# Shaping a nanobody against a Hymenobacter BLUF protein

The nanobody covered a largely helical surface on a BLUF domain-containing protein from Hymenobacter. There a histidine and a tyrosine lay among leucines and alanines, with a glutamate and a glutamine nearby.

Target sequence: MHHLIYLSQATRPLSAKALTCLLDQARLANERQHLTGALVYGDRRFIQLLEGEPAVLEQAYARIIRDPRHQHLSRVADYPITTRQFADWPLAFQALSPAQFTHLAGYLAPTKSKQHFPGYGSVASLFVEAMRALVQPPTGFTT

Starting nanobody: QVQLQESGGGLVQPGGSLRLSCAASGTISSLLLSGWYRQAPGKERELVASILGSGAARYAESVEGRFTISRDNVKNTLYLQMNSLKPEDTAMYYCRDEISDSWGQGTQVTVSS

Co-folded model of the target and the binder:
């Protein structure tokens, strides 16, 4: 089982209705393929993490790169995992402010501290922690 | 409904040190992804340091080795230790909780001889 992480840019600003439609379609497809994951959208950019079997992820990615709702896709991570981090969600979602998106995306950028990371998966684990914090608010939040 | 209050800013000479504090209040511990930002006159607000719930920290290149972010989970307080301060560190410093998308009011740091 793998994590697949990619970034992309929306081809145009998406309305709330367009986003809902995108999410409904993606969740249905993910349910059928036993994929789980999360998506964030902000500043006309997407970051998506998908979890599942490598062959299934490759099939999903091939369809995703052809989706006209985004462009300039960058596949930034693909690595083995033992435990799903978004197991309850075909696709968790959070709309982010520009500051939130830039902060999260920063965990995917190269740093001069690379010699302190034990390779590719270690950097991605910090990203996953940040993403989980943003898409799954703590229990007990009152509005 | 996280409220953030910064303190510890002031006027300091180059090479000096300051420690900023950010007290978070509310019904939820939401400092699981939080950080310090700064905004100098005429510039955009920039991330200075961030910290995860695990304690892992990241720094802007301009402050790495000089600044240290930390968090006290019992006091629900975020800290920024600033050493070897330079005139270019002069800015309004803001605490931010990324999860609630909340900002503090800011505390001024001025590095001048």
């Amino acid at each position: 089982m793998h994590h697949l992480i990619y970034l992309s840019q929306a081809t145009r600003p998406l309305s709330a209705k367009a986003l809902t439609c995108l999410l409904d379609q993606a969740r249905l497809a993910n349910e059928r393929q036993h994929l789980t994951g999360a998506l964030v959208y902000g500043d006309r950019r997407f970051i998506q993490l998908l979890e599942g079997e490598p062959a299934v992820l490759e099939q999903a990615y091939a369809r995703i790169i052809r989706d006209p709702r985004h462009q300039h896709l960058s596949r930034v991570a693909d690595y083995p995992i033992t435990t799903r981090q978004f197991a309850d969600w075909p696709l968790a979602f959070q709309a982010l402010s520009p500051a939130q998106f830039t902060h999260l995306a920063g965990y995917l950028a190269p740093t001069k501290s690379k010699q302190h990371f034990p390779g590719y998966g270690s950097v991605a684990s910090l990203f996953v922690e940040a993403m989980r914090a943003l898409v799954q608010p703590p229990t007990g939040f009152t509005t | 409904q996280v409220q953030l209050q910064e303190s510890g800013g002031g006027l300091v000479q180059p090479g000096g040190s300051l420690r900023l504090s950010c007290a978070a209040s509310g019904t939820i511990s939401s400092l699981l992804l939080s950080g310090w930002y700064r905004q100098a006159p005429g510039k955009e607000r920039e991330l200075v340091a961030s910290i995860l719930g695990s304690g892992a920290a990241r720094y802007a290149e301009s402050v790495e080795g000089r600044f240290t972010i930390s968090r006290d989970n019992v006091k629900n307080t975020l800290y920024l230790q600033m050493n070897s301060l330079k005139p270019e560190d002069t800015a309004m410093y803001y605490c931010r909780d990324e999860i609630s998308d909340s900002w503090g009011q800011g505390t001024q740091v001025t590095v001048s001889s």

All structures and binding outcomes here were predicted by computer, not measured. Residues are numbered sequentially along each chain, not by an antibody scheme. Each step edited the running best, initially the starting nanobody.

## Step 1: Positions 27, 33 and 52

The binder received histidine in place of Thr27 and arginine in place of both Leu33 and Leu52. Thr27 had no steady contact, while both leucines lay against target Tyr107 and Ala130, among others. The variant scored far below the start. It had no reliable placement, possibly because two charges had entered a largely nonpolar patch.

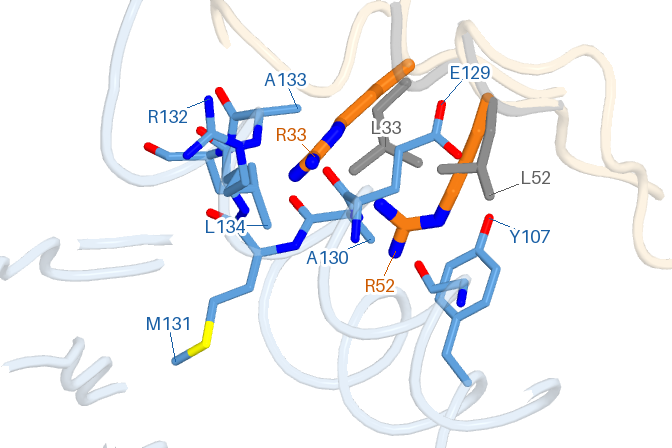
Arginine (orange) in place of Leu33 and Leu52 (gray), overlaid on the earlier pose near target Tyr107, Glu129 and Ala130 (blue). Only one of the repeated predictions is pictured each time, with dashes for its possible hydrogen bonds; the description keeps to bonds found in a majority of the models.

## Step 2: Position 52

Phenylalanine went in place of Leu52, a CDR2 residue nestled among target Tyr107, Leu126, Glu129 and Ala130. This scored far below the start. No dependable complex emerged, suggesting that the site could not accommodate a rigid ring.

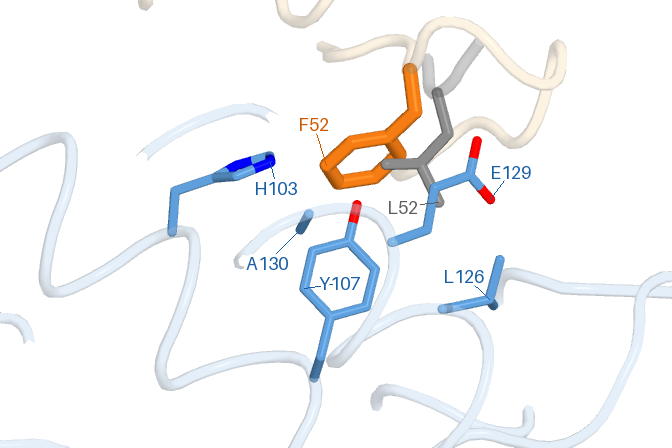
Phenylalanine in place of Leu52, near target Tyr107, Leu126 and Glu129.

## Step 3: Position 58

The edit was serine in place of Arg58, which hydrogen-bonded to the backbone of target Gly106 and leaned on Tyr107. The result scored below the start. Binder Ile99 gained contact with target Leu134, but serine only grazed Tyr107 and was probably too short to replace arginine's contacts.

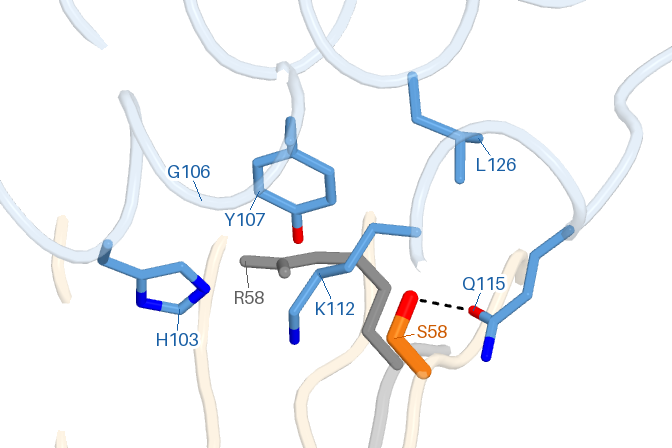
Serine in place of Arg58, near target Gly106 and Tyr107.

## Step 4: Positions 28 and 33

CDR1 received methionine in place of Ile28, which touched target Pro138 and Phe141, and phenylalanine in place of Leu33, which touched target His103, Tyr107, Ala130 and Leu134. The pair scored above the start and became the running best.

Met28 met target Gly140 and Phe141, while Phe33 kept leucine's partners and added target Ala133. Binder Ser50 gained a hydrogen bond to target His103, and binder Ala56 reached target Leu126. The ring plausibly filled the patch more fully, though neither edit was tested alone.

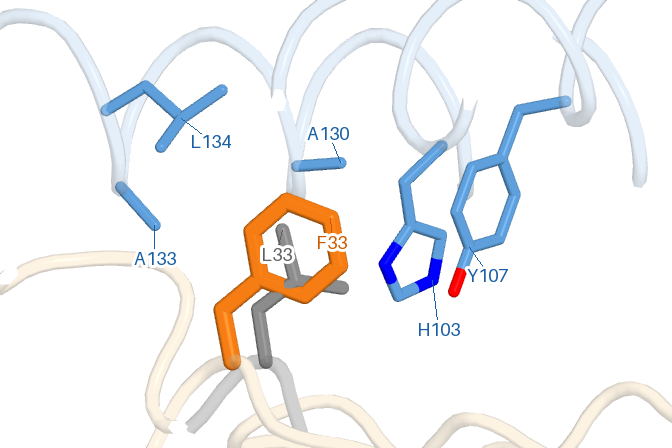
Phenylalanine in place of Leu33, near target His103, Tyr107 and Ala133.

## Step 5: Position 54

Histidine was put in place of Ser54, which hydrogen-bonded to target Glu129 through both backbone and side chain. The design scored far below the running best. The binder shifted, its histidine only brushed Glu129, and its Ala56 left target Leu126. A small hydroxyl group apparently suited this close approach to the carboxylate.

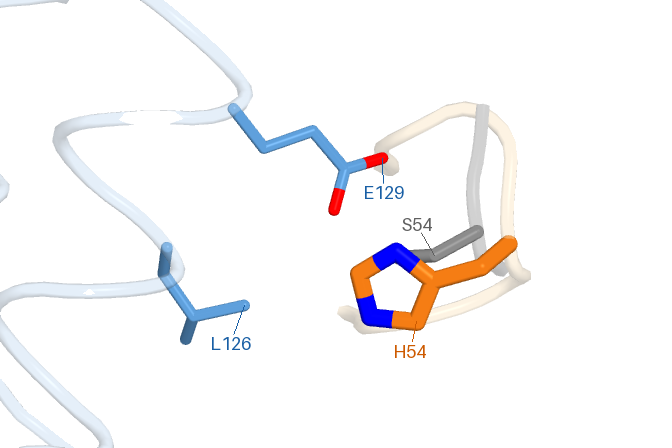
Histidine in place of Ser54, near target Leu126 and Glu129.

## Step 6: Positions 28, 33 and 34

Isoleucine went in place of Met28, leucine in place of Phe33 and alanine in place of Ser34. The first two old residues held the contacts from step 4, and Ser34 skimmed target His103. Together the edits scored below the running best. Ile28 and Ala34 made no steady contact, and Leu33 missed target Ala133. Reduced packing probably outweighed a new hydrogen bond from binder Arg58 to the backbone of target His103.

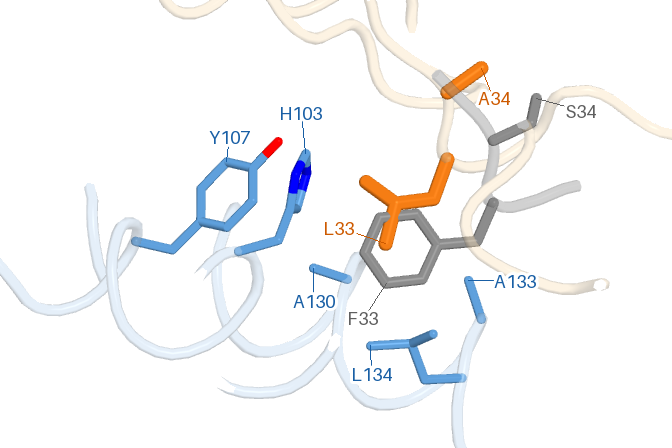
Leucine in place of Phe33 and alanine in place of Ser34, near target His103 and Ala133.

## Step 7: Positions 33, 54 and 97

This step combined leucine in place of Phe33, arginine in place of Ser54 and glutamate in place of Asp97. Phe33 covered the nonpolar patch, Ser54 held target Glu129, and Asp97 had no steady partner. The combination scored far below the running best. Its placement was uncertain, but steps 5 and 6 suggested that bulk at 54 and lost packing at 33 contributed.

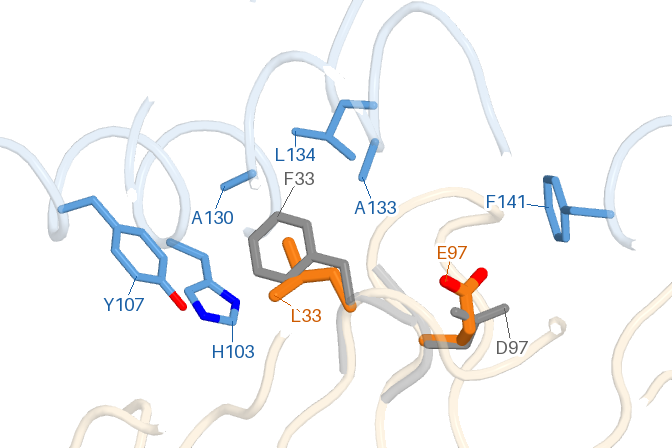
Leucine in place of Phe33 and glutamate in place of Asp97, overlaid on the earlier pose near target His103 and Leu134.

## Step 8: Positions 32, 50 and 99

The binder took threonine in place of Leu32, glycine in place of Ser50 and alanine in place of Ile99. Leu32 had no steady contact, Ser50 hydrogen-bonded to target His103 and Tyr107, and Ile99 rested on target Ala133. This variant scored far below the running best. It found no convincing position, perhaps because hydrogen bonds and packing were removed together.

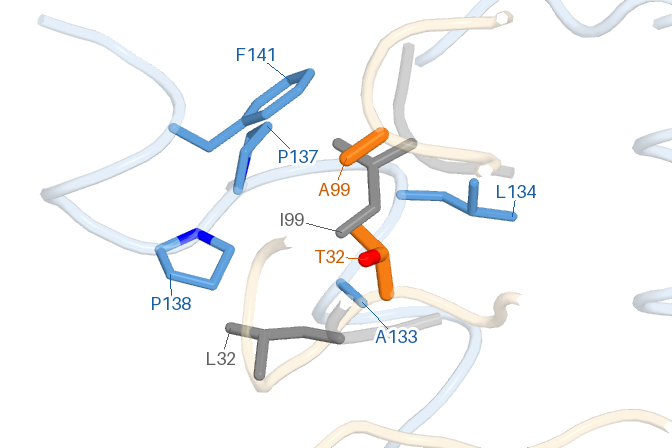
Alanine in place of Ile99 and threonine in place of Leu32, overlaid on the earlier pose near target Ala133 and Phe141.

## Step 9: Positions 32 and 50

Proline in place of Leu32, which lacked a steady partner, accompanied asparagine in place of Ser50, the link to target His103 and Tyr107. The pair scored far below the running best. No trustworthy complex resulted. Proline may have distorted CDR1, or asparagine may have crowded the target's rings.

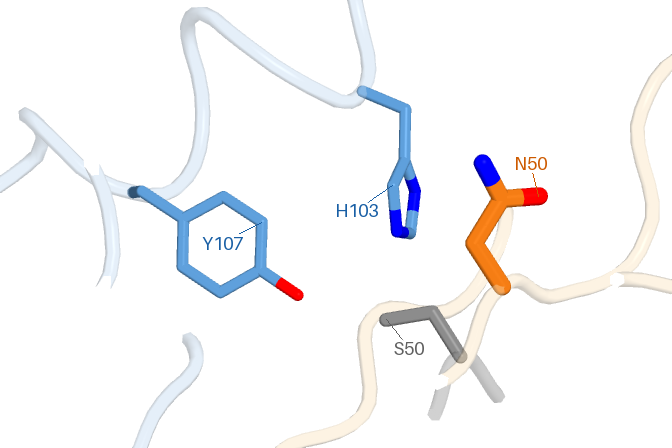
Asparagine in place of Ser50, near target His103 and Tyr107.

## Step 10: Positions 58 and 96

Tyrosine went in place of Arg58, which engaged target Gly106 and Tyr107, and glutamine in place of Arg96, which hydrogen-bonded to target Ser97. The result scored far below the running best and could not be placed reliably. A stiff ring may have fitted poorly where a flexible chain had lain, though the edits were not separated.

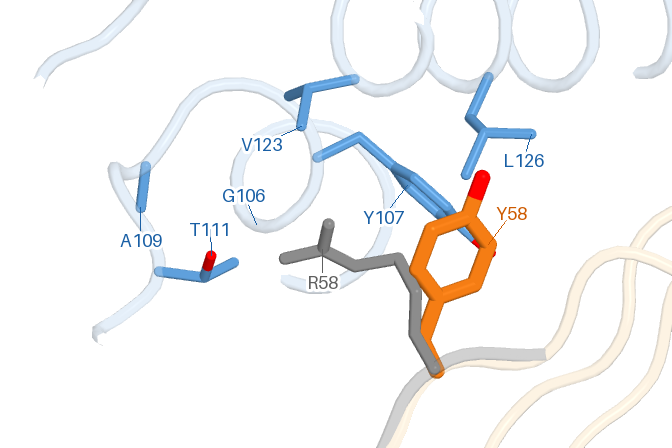
Tyrosine in place of Arg58, overlaid on the earlier pose near target Gly106 and Tyr107.

## Step 11: Position 33

Tyrosine in place of Phe33 added one hydroxyl to the ring lying against target His103, Tyr107, Ala130, Ala133 and Leu134. It scored far below the running best. The binder had no clear placement, probably because burying a hydroxyl without a partner is costly.

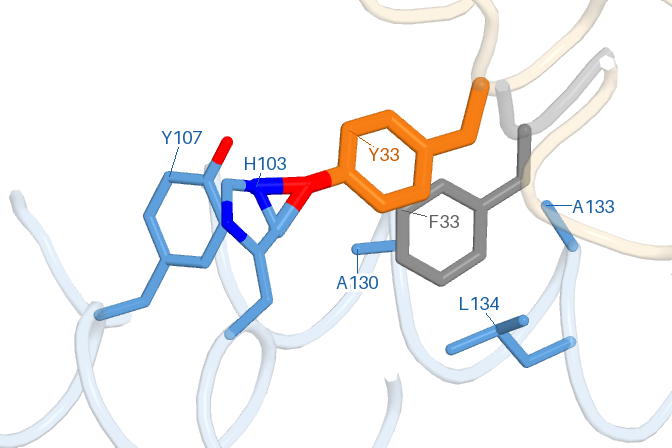
Tyrosine in place of Phe33, near target Tyr107, Ala130 and Leu134.

## Step 12: Positions 34 and 98

The edits were methionine in place of Ser34, which grazed target His103, and histidine in place of Glu98, which hydrogen-bonded to His103 and, through its backbone, to target Gln100. They scored far below the running best. No reliable arrangement appeared, and either the lost carboxylate or the added bulk could have been responsible.

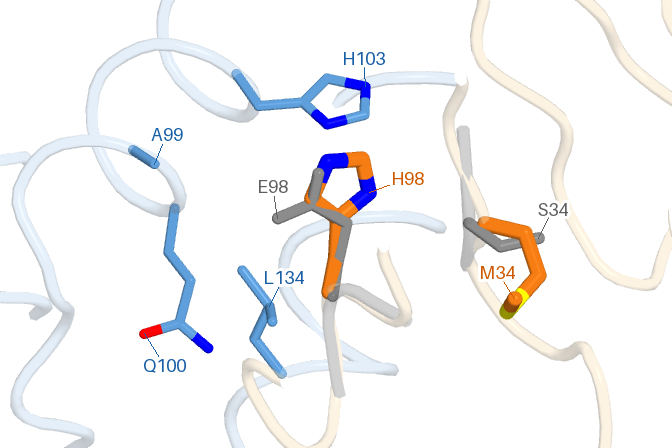
Histidine in place of Glu98 and methionine in place of Ser34, overlaid on the earlier pose near target Gln100 and His103.

## Step 13: Positions 28, 30 and 99

Threonine went in place of Met28, arginine in place of Ser30 and valine in place of Ile99. Met28 touched target Gly140 and Phe141, Ser30 had no steady contact, and Ile99 met target Ala133. The trio scored above the running best and was carried forward.

Val99 kept target Ala133, while Thr28 and Arg30 had no steady partners. Binder Phe33 exchanged target Ala133 for Leu104, and binder Ala56 lost target Leu126. These contacts did not explain the gain.

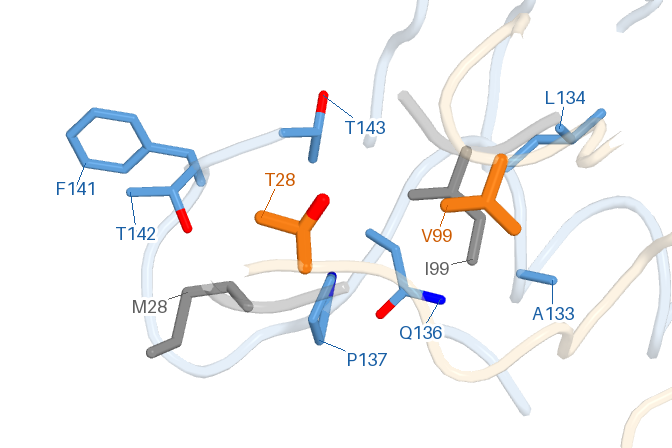
Valine in place of Ile99 and threonine in place of Met28, near target Ala133 and Phe141.

## Step 14: Position 96

CDR3 received serine in place of Arg96, the hydrogen-bond partner of target Ser97. Scoring above the running best, this edit was kept. Ser96 made no steady contact, but binder Ser50, Ala56 and Trp103 gained packing against target Tyr107, Leu126 and Ala99, respectively. Removing a long side chain may have let the surfaces settle together.

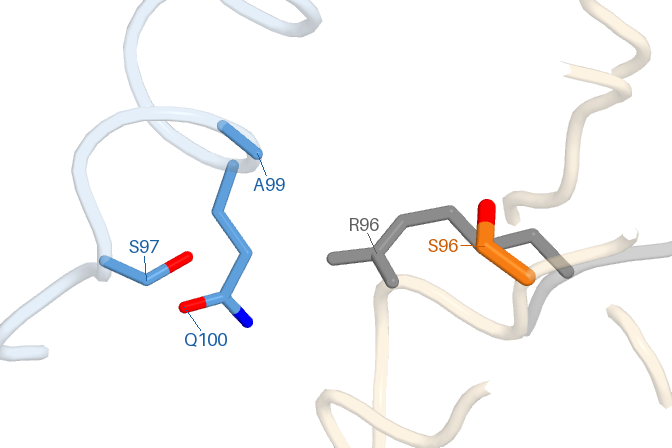
Serine in place of Arg96, near target Ser97, Ala99 and Gln100.

## Step 15: Positions 57 and 58

Threonine went in place of Ala57, which had no steady contact, and methionine in place of Arg58, which now hydrogen-bonded to the target backbone at Gly106 and Ala109 and touched Tyr107. The variant scored about level with the running best and was not kept.

Met58 lay against target Gly106, Tyr107 and Gln115. Thr57 formed a backbone-to-backbone hydrogen bond with target His116, which binder Tyr59 also touched. These gains apparently offset arginine's lost bonds.

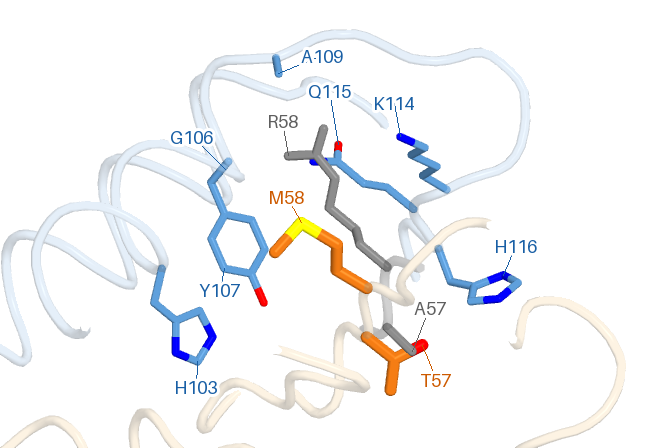
Methionine in place of Arg58 and threonine in place of Ala57, near target Tyr107, Gln115 and His116.

## Step 16: Position 35

Arginine was put in place of Gly35, which lightly touched target His103. The design scored far below the running best. It lacked a credible placement, most likely because there was no room for a long, charged side chain.

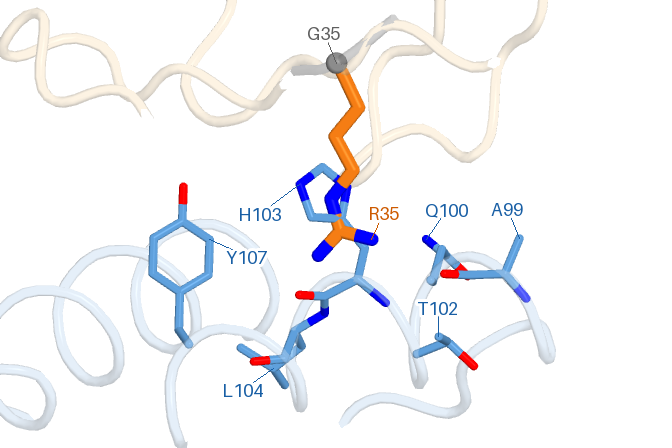
Arginine in place of Gly35, overlaid on the earlier pose near target Gln100 and His103.

## What the target wanted

The overall best came from step 14 and scored far above the start, from which it differed by Thr28, Arg30, Phe33, Ser96 and Val99. Its interface was predicted with confidence.

Final nanobody: QVQLQESGGGLVQPGGSLRLSCAASGTTSRLLFSGWYRQAPGKERELVASILGSGAARYAESVEGRFTISRDNVKNTLYLQMNSLKPEDTAMYYCSDEVSDSWGQGTQVTVSS

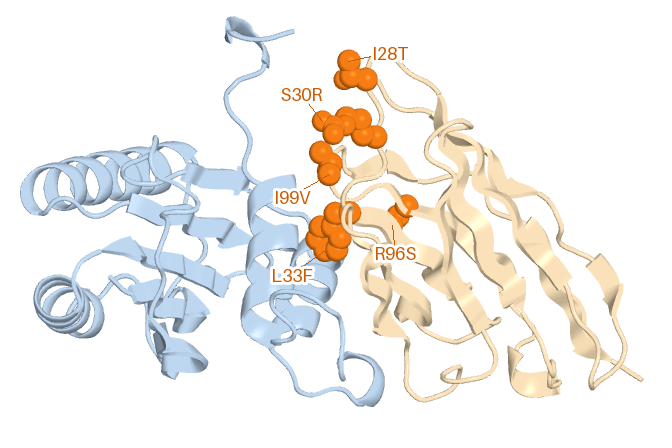
The final complex, with the target pale blue, the binder pale orange and side chains differing from the start as orange spheres.

The predictions favored a closely fitted nonpolar core: binder Phe33 and Leu52 against target Tyr107 and Ala130, with binder Val99 on target Ala133. Around it, binder Tyr37, Ser50 and Glu98 hydrogen-bonded to target His103, and the small binder residues Gly53 and Ser54 held target Glu129. Binder position 58 suited a long, flexible side chain, whereas 96 did better with serine than arginine.

For predicted binding, the clearest things to avoid in the binder were tyrosine at 33, arginine at 35, phenylalanine at 52, histidine at 54 and serine at 58.